Mutations in a minibinder against a bacterial Rieske protein

A loop histidine, one of the pair that normally holds the iron-sulfur cluster, marks the site on the bacterial Rieske (2Fe-2S) protein addressed by this 72-residue minibinder. All structures here are models, and the effects on binding are computed estimates that have not been tested by experiment.

Target sequence: MGEFIKAINKSDVPANEGRVIEVKGKQIALFNVEGKICAIDNICVHRGGPLGEGSLDGTIVTCPWHGWQYDVTTGVSPVNPAAKVQTFPCKVEGNDILVEV

Starting binder sequence: SNAEDARRFLRLIREMERALRILRRKNPKLARGFERILEGFKREFREGPIPTPEQLEDLAYALYVVRYNAAQ

Predicted complex (target, then binder):
Amino acid sequence: MGEFIKAINKSDVPANEGRVIEVKGKQIALFNVEGKICAIDNICVHRGGPLGEGSLDGTIVTCPWHGWQYDVTTGVSPVNPAAKVQTFPCKVEGNDILVEV
Amino acid sequence: SNAEDARRFLRLIREMERALRILRRKNPKLARGFERILEGFKREFREGPIPTPEQLEDLAYALYVVRYNAAQ
């Protein structure tokens, strides 16, 4: 079982936005989906584009480099189901977002 | 050939612009994101050599994603 580590303040991730953070040397993309926090690998499987800098529409993030899309709740692309990024458990304690990598 | 690849790249650019006009009416935020992506492709073409197979494939896929979202 991994360890939950504080990644960022919840107040720093506005609704329908994403942020790039680093936990144990791994780049994580955090998203605030209407109050629910989702965590996925920040690295787009296509060419490594930063998913946490992508635009979020509902649960779908679009990579800013070449437009690859992923559902942040499952890590799976709605356009290409063979494209998947890792998801990570996360939780909120007060104003702390904690992620397990 | 190099000339065929350049013509194909420019054709994909025009198709992308057409598809983005449709997406913009339905989802202007998403369309603005893809407009920035398209400008990246245009910049690469202006500054670099003839489009590589990878660049053509990447642009073709981006067009497919724009069309997919425009149909939603």

That histidine, target H66, lies against binder I37 and F41 of helix 2 and D58 of helix 3. Helix 2 also covers target T62, P64 and G67, while helix 3 runs from target H46 and R47 to W68, Q69 and V79. Mutations always refer to the binder. Each mutant is made from and compared with the incumbent, the best design so far, and is carried forward only if it outperforms it.

Y61L, in helix 3, underperforms the starting design in silico by a wide margin. Tyrosine lies against both target W68 and V79, whereas leucine reaches only W68. A broad aromatic ring probably spans these two hydrophobic residues better than a shorter, branched chain.

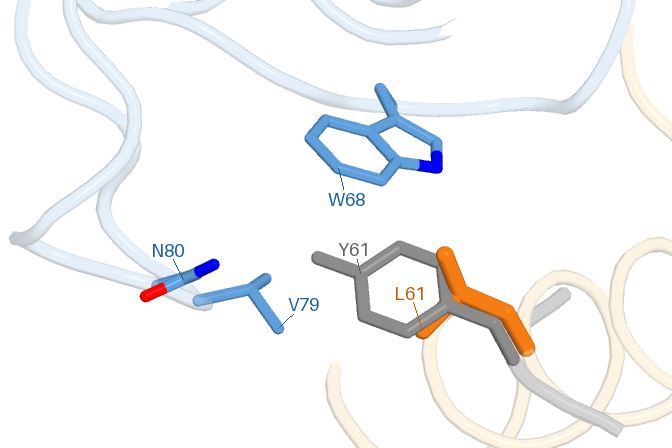
Y61L with target W68, V79 and N80; in close-ups the old side chain is gray, the new one orange and the target blue. Dashes in these pictures mark polar contacts in a single prediction; the description keeps to bonds found in a majority of the models.

V65A, one helical turn further on, also underperforms in silico. Valine rests on target Q69 and V79, but alanine loses both and only grazes G67, presumably leaving a gap.

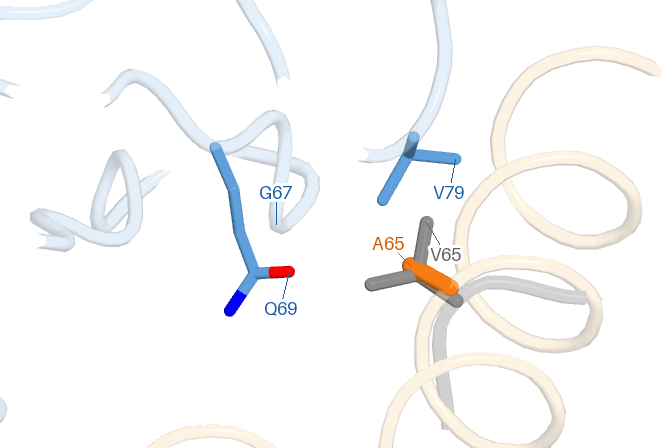
V65A with target G67, Q69 and V79.

V65T outperforms the starting design in silico and becomes the incumbent. Threonine keeps the contact with target Q69 and gives up V79, while binder Y68 gains packing against target P78. Retaining valine's branched shape with added polarity may suit the neighboring glutamine, although no hydrogen bond from the threonine is seen.

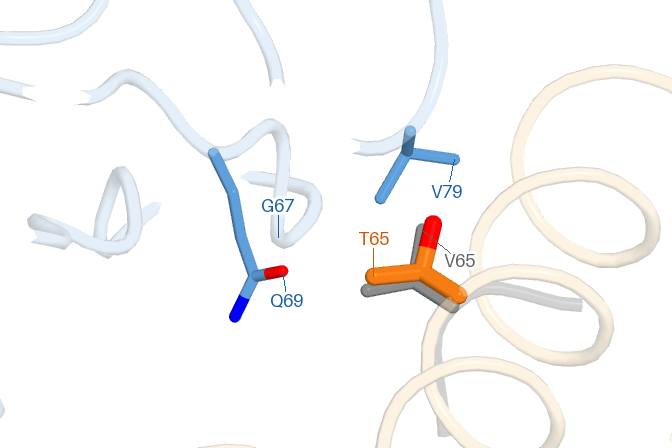
V65T with target G67, Q69 and V79.

K29F+L30V+D58E+Y61D underperforms severely in silico, and no reliable binding pose emerges. In the incumbent, K29 hydrogen-bonds to the backbone of target L56, and D58 engages target H46, R47 and H66. The mutant removes the lysine's donor, lengthens the acid and puts a charge where a ring covered target W68 and V79. Any of these could be responsible.

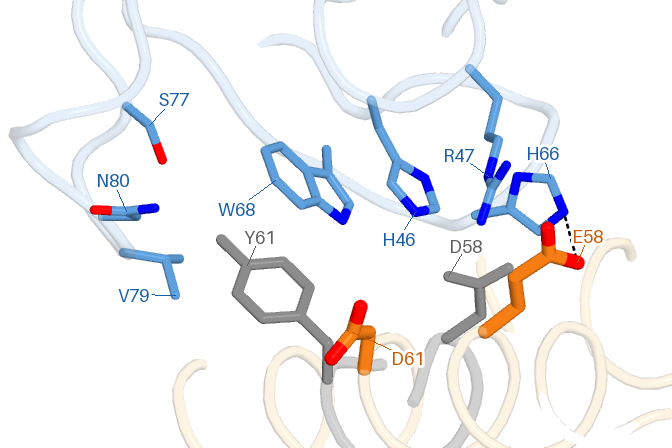
D58E and Y61D with target H46, R47, H66, W68 and V79 among the residues drawn.

F34L, in helix 2, greatly underperforms in silico. Phenylalanine lies over target T62 and G67, which leucine hardly reaches. Glycine leaves the backbone exposed, and a flat ring is probably well suited to covering it.

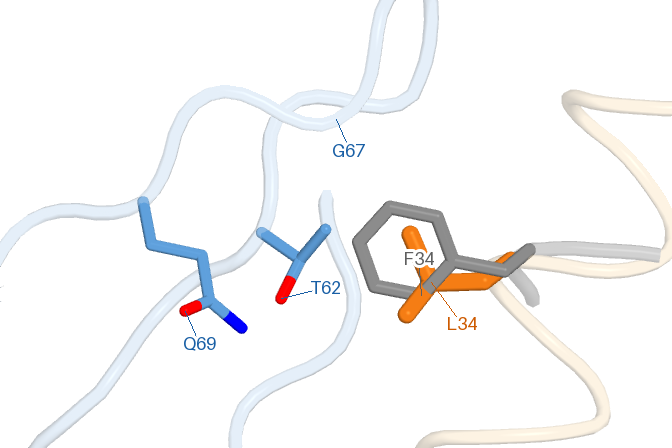
F34L with target T62, G67 and Q69.

With F34M+F41Q+E54D+D58E, the design again underperforms heavily in silico and cannot be placed with confidence. Two rings that covered target T62, G67 and H66 are lost, and both acids beside target R47 change length. The charges are conserved, so packing or geometry is the likelier problem.

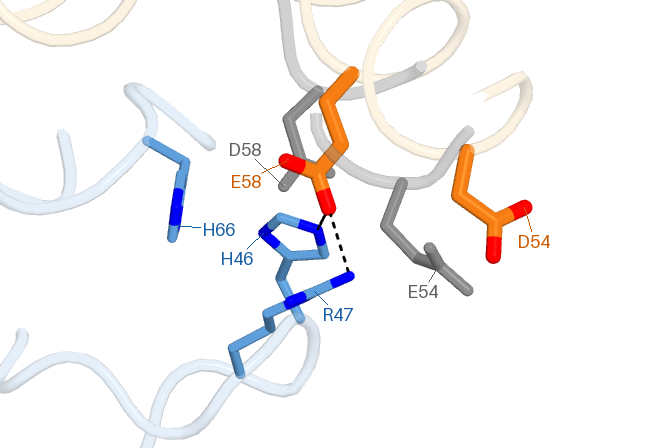
D58E and E54D with target H46, R47 and H66.

K29I+I37V+Y68F+N69D underperforms in silico. I29 leans on target D57 in place of the lysine's hydrogen bond to L56, and F68 keeps target V79 but loses the tyrosine's packing and backbone hydrogen bond at P78. D69 still bonds to target Q69, V37 adds target W65 and G67 to its contacts, and binder R36 gains a bond to the backbone of target E53. The losses may outweigh these gains, but the individual effects cannot be separated.

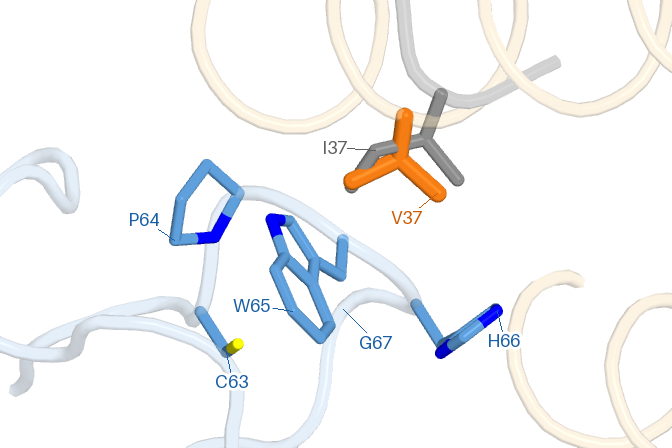
I37V with target C63, P64, W65, H66 and G67.

R36E+G48N+P53R+Y61F outperforms the incumbent in silico, and all four mutations are carried forward. F61 covers target W68 and V79 as tyrosine did, suggesting that the hydroxyl is dispensable. R36 only brushed target S55, and none of E36, N48 and R53 makes a lasting target contact. Binder Y68 also loses its packing against target P78, so the contacts do not explain the gain.

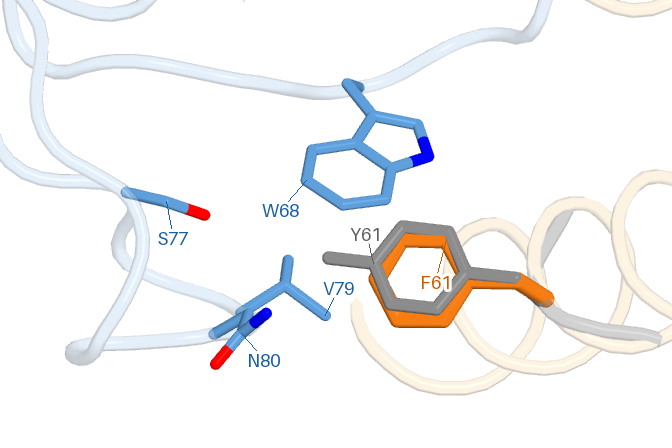
Y61F with target W68, S77, V79 and N80.

E15Q performs about as well as the incumbent in silico and is not retained. Neither residue makes a stable target contact from this position in helix 1, so removing the charge plausibly matters little.

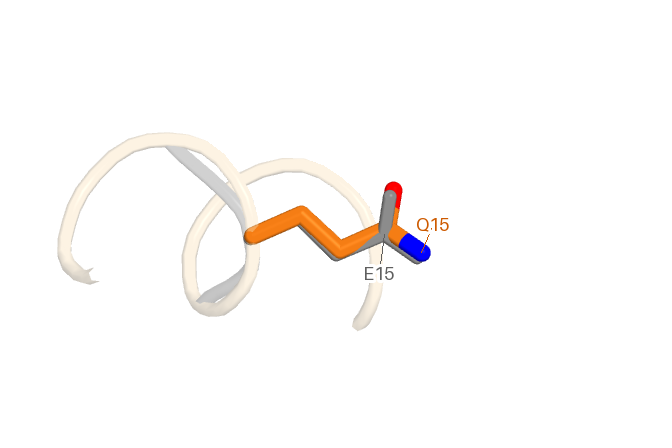
E15Q, with no target residue close enough to be drawn.

L30W+I37Q+Y64K+N69S underperforms by a large margin in silico, leaving the pose uncertain. Polar side chains replace I37 against the target loop bearing P64 and H66, and Y64 against target V79. The mutant also enlarges L30 and shortens N69, the hydrogen-bond partner of target Q69. Lost hydrophobic packing is one possible cause.

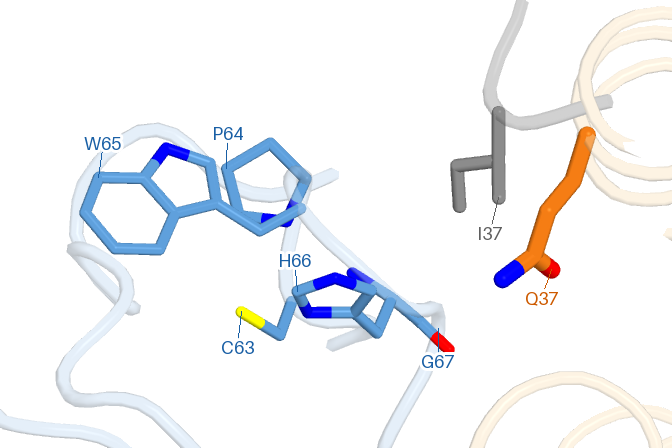
I37Q with target C63, P64, W65, H66 and G67.

N27Y+F34H+E54K+T65Q likewise strongly underperforms in silico, without a dependable pose. It replaces the asparagine bonded to target D57, makes the ring over target G67 polar and lengthens the residue facing target Q69. It also reverses a charge beside target R47, which could add repulsion.

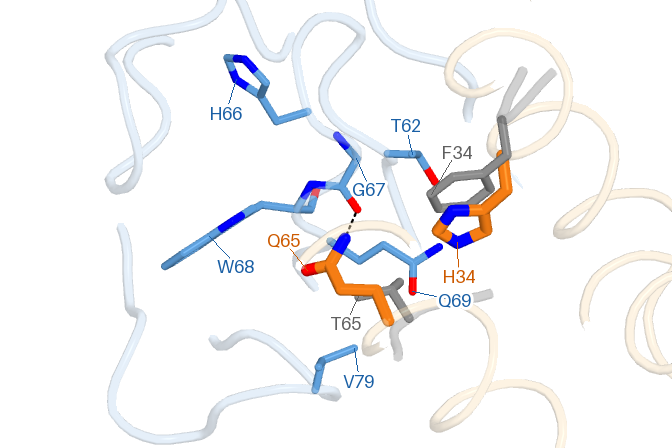
T65Q and F34H with target T62, H66, G67, W68, Q69 and V79.

For T65Y, the result is marked underperformance in silico. Where threonine rested on target Q69 alone, tyrosine contacts G67, W68, Q69 and V79 and hydrogen-bonds to S77, while binder F61 loses target V79. Despite its additional contacts, the ring may be too bulky for this space.

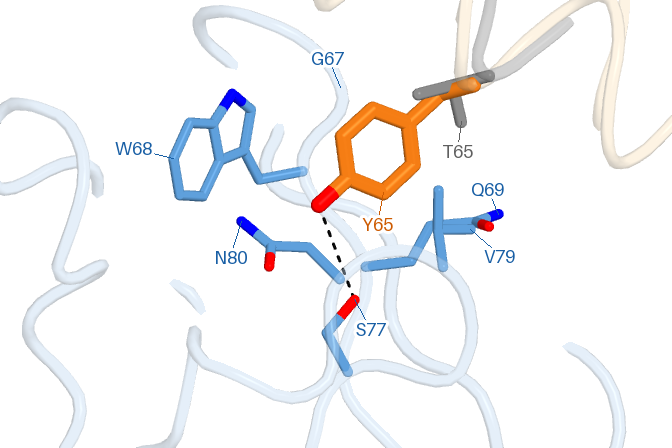
T65Y with target G67, W68, Q69, S77, V79 and N80.

I37L+E54W+F61T+Y68V underperforms drastically in silico and yields no trustworthy pose. It removes two rings from target V79, together with the hydrogen bond to target P78, and alters the residues facing target H66 and R47. Loss of the ring at binder position 61 is a plausible contributor, given Y61L.

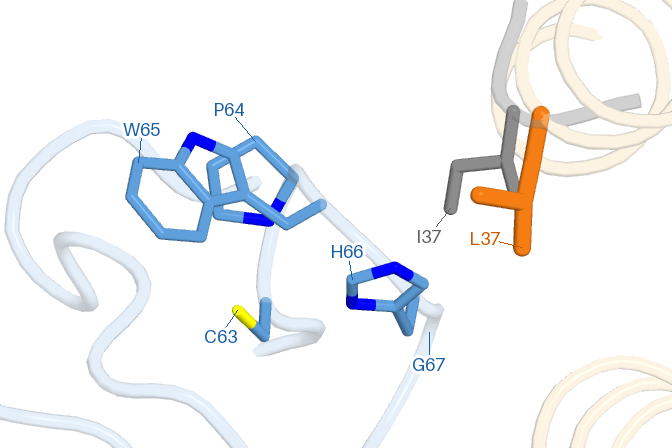
I37L with target C63, P64, W65, H66 and G67.

D58N substantially underperforms in silico. Asparagine keeps the hydrogen bond to target H46 and the contact with H66, but loses the packing on H46 and the salt bridge to R47. Binder E54 forms a bridge to that arginine instead, apparently without compensating. Since amide and acid are almost the same size, the negative charge at this exact position seems to matter.

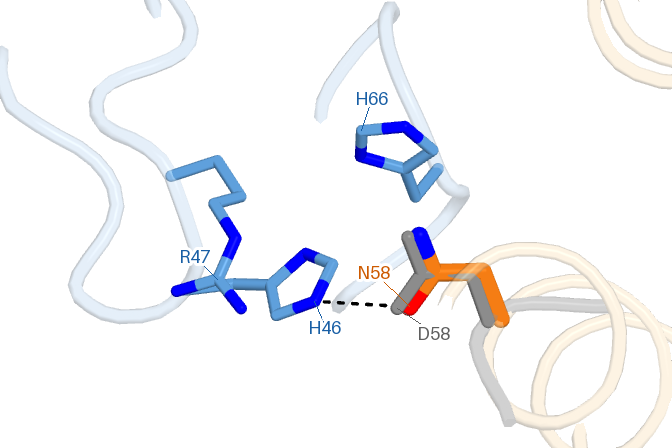
D58N with target H46, R47 and H66.

G33A, in helix 2, outperforms the incumbent in silico and takes its place. Glycine made no steady target contact, and the new methyl group only skims target S55. Alanine favors helices more than glycine does, so the gain may come from steadying the segment that carries F34 and I37.

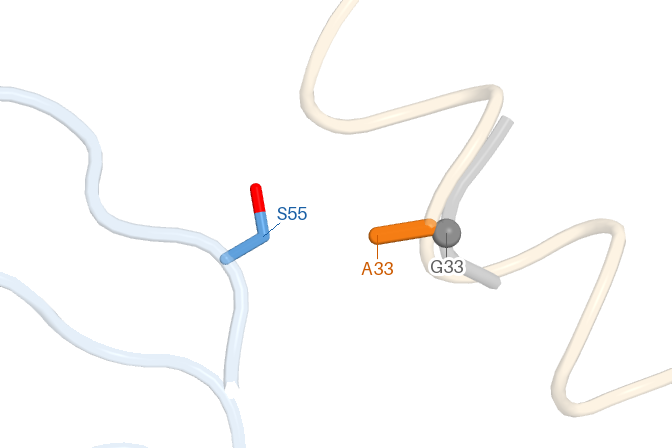
G33A with target S55.

T65I roughly matches the incumbent in silico, so threonine stays. Isoleucine adds target W68 and V79 to the contact with Q69, while binder F61 loses V79, perhaps an even trade. The position thus appears to accept a medium-sized branched side chain with or without a hydroxyl.

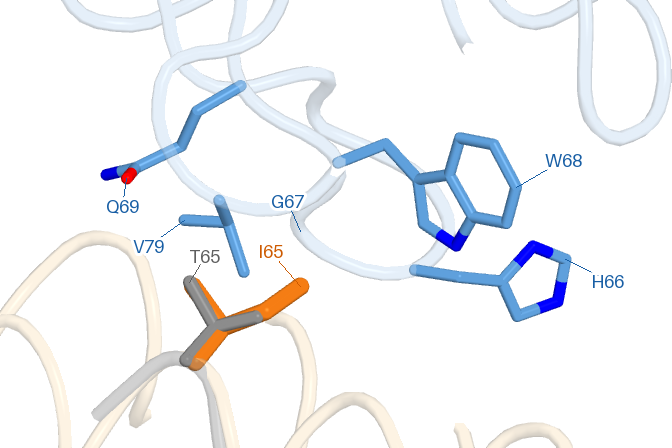
T65I with target H66, G67, W68, Q69 and V79.

K29E+F34L+I37E+Y64H underperforms sharply in silico, and its placement is unresolved. It includes F34L, already costly alone, and puts an acid where I37 covered target P64, W65 and H66. A second acid replaces the donor to the backbone of target L56, and a smaller, more polar ring replaces Y64 at target V79.

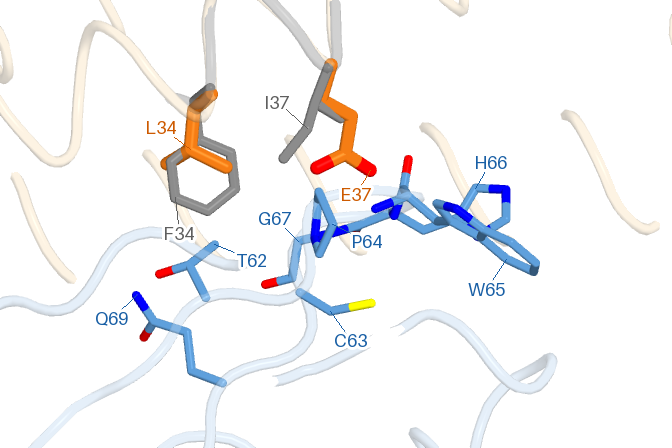
I37E and F34L, with the mutant laid onto the earlier design's pose, near target T62, P64, W65, H66 and G67.

F34Y+I37A+F61S+A62S falls far short in silico, underperforming the incumbent. Y34 keeps its packing and adds a hydrogen bond to the backbone of target G67, S61 bonds to target W68, and S62 bonds to the backbone of target H66. Binder L30 also settles on target T62. However, A37 loses its target contacts, the ring over target W68 and V79 is gone, and binder N27, K29 and F41 disengage. The new hydrogen bonds seem a poor substitute for the lost packing.

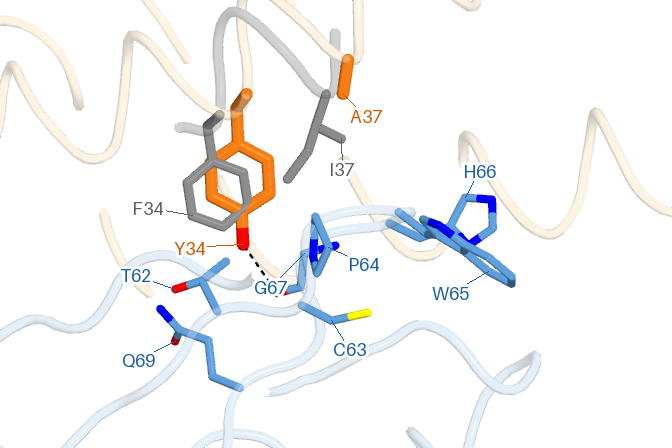
F34Y and I37A with target T62, P64, W65, H66 and G67 among the residues drawn.

F34T+I37V+D58H+A62N underperforms very strongly in silico, and the binder shifts on the target. T34 leaves target T62 and G67, V37 retains only H66, and H58 loses all the aspartate's contacts. Binder N62 bonds to target W68, L30 moves onto target H66 and G67, and F61 reaches target N80, but binder N27, K29 and F41 lose their partners. Removing both the F34 ring and the D58 charge probably unseats the original pose.

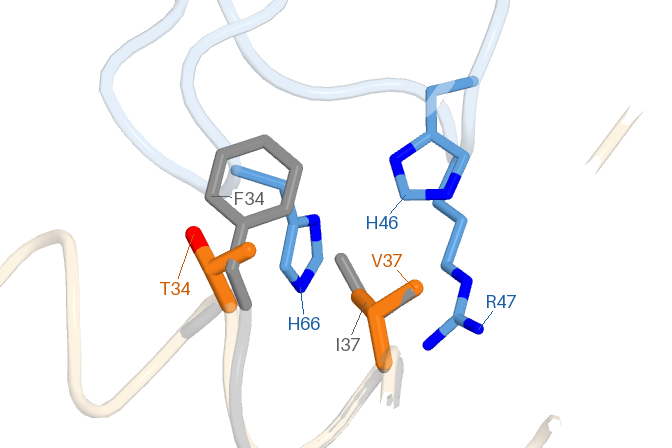
I37V and F34T, with the old binder laid onto the new pose, near target H46, R47 and H66.

The best design overall carries G33A+R36E+G48N+P53R+Y61F+V65T. It far outperforms the starting design in silico, and its interface is predicted with confidence.

Final binder sequence: SNAEDARRFLRLIREMERALRILRRKNPKLARAFEEILEGFKREFRENPIPTREQLEDLAFALYTVRYNAAQ

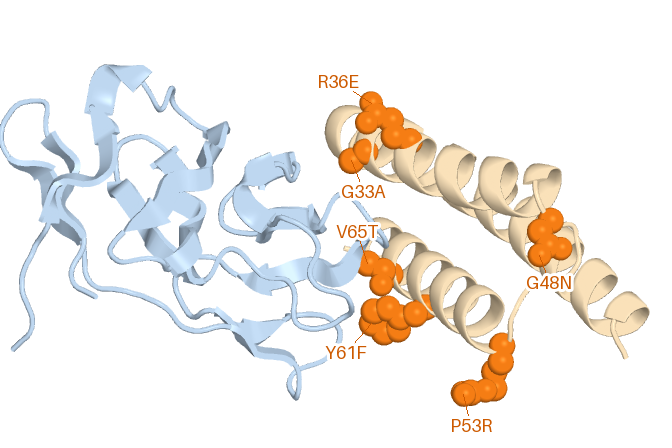
The final complex, with the target pale blue, the binder pale orange and the side chains that differ from the start as orange spheres.

Against this target, the predictions favor an aromatic ring at binder position 34 over target T62 and G67, another at 61 across target W68 and V79, and aspartate at 58 beside target H46, R47 and H66. Binder position 65, facing target Q69, does best with threonine or isoleucine, and alanine is preferred to glycine at 33. Support for the other contacts is less direct, because those residues change only in groups. They comprise hydrophobic binder I37 and F41 on the target H66 loop, Y64 and Y68 on target V79, E54 beside target R47, and hydrogen bonds from binder N27, K29, Y68 and N69 to target D57, L56, P78 and Q69, respectively. The models disfavor shrinking either key ring to leucine, neutralizing D58, making position 65 very small or bulky, and trading hydrophobic packing for extra polar contacts.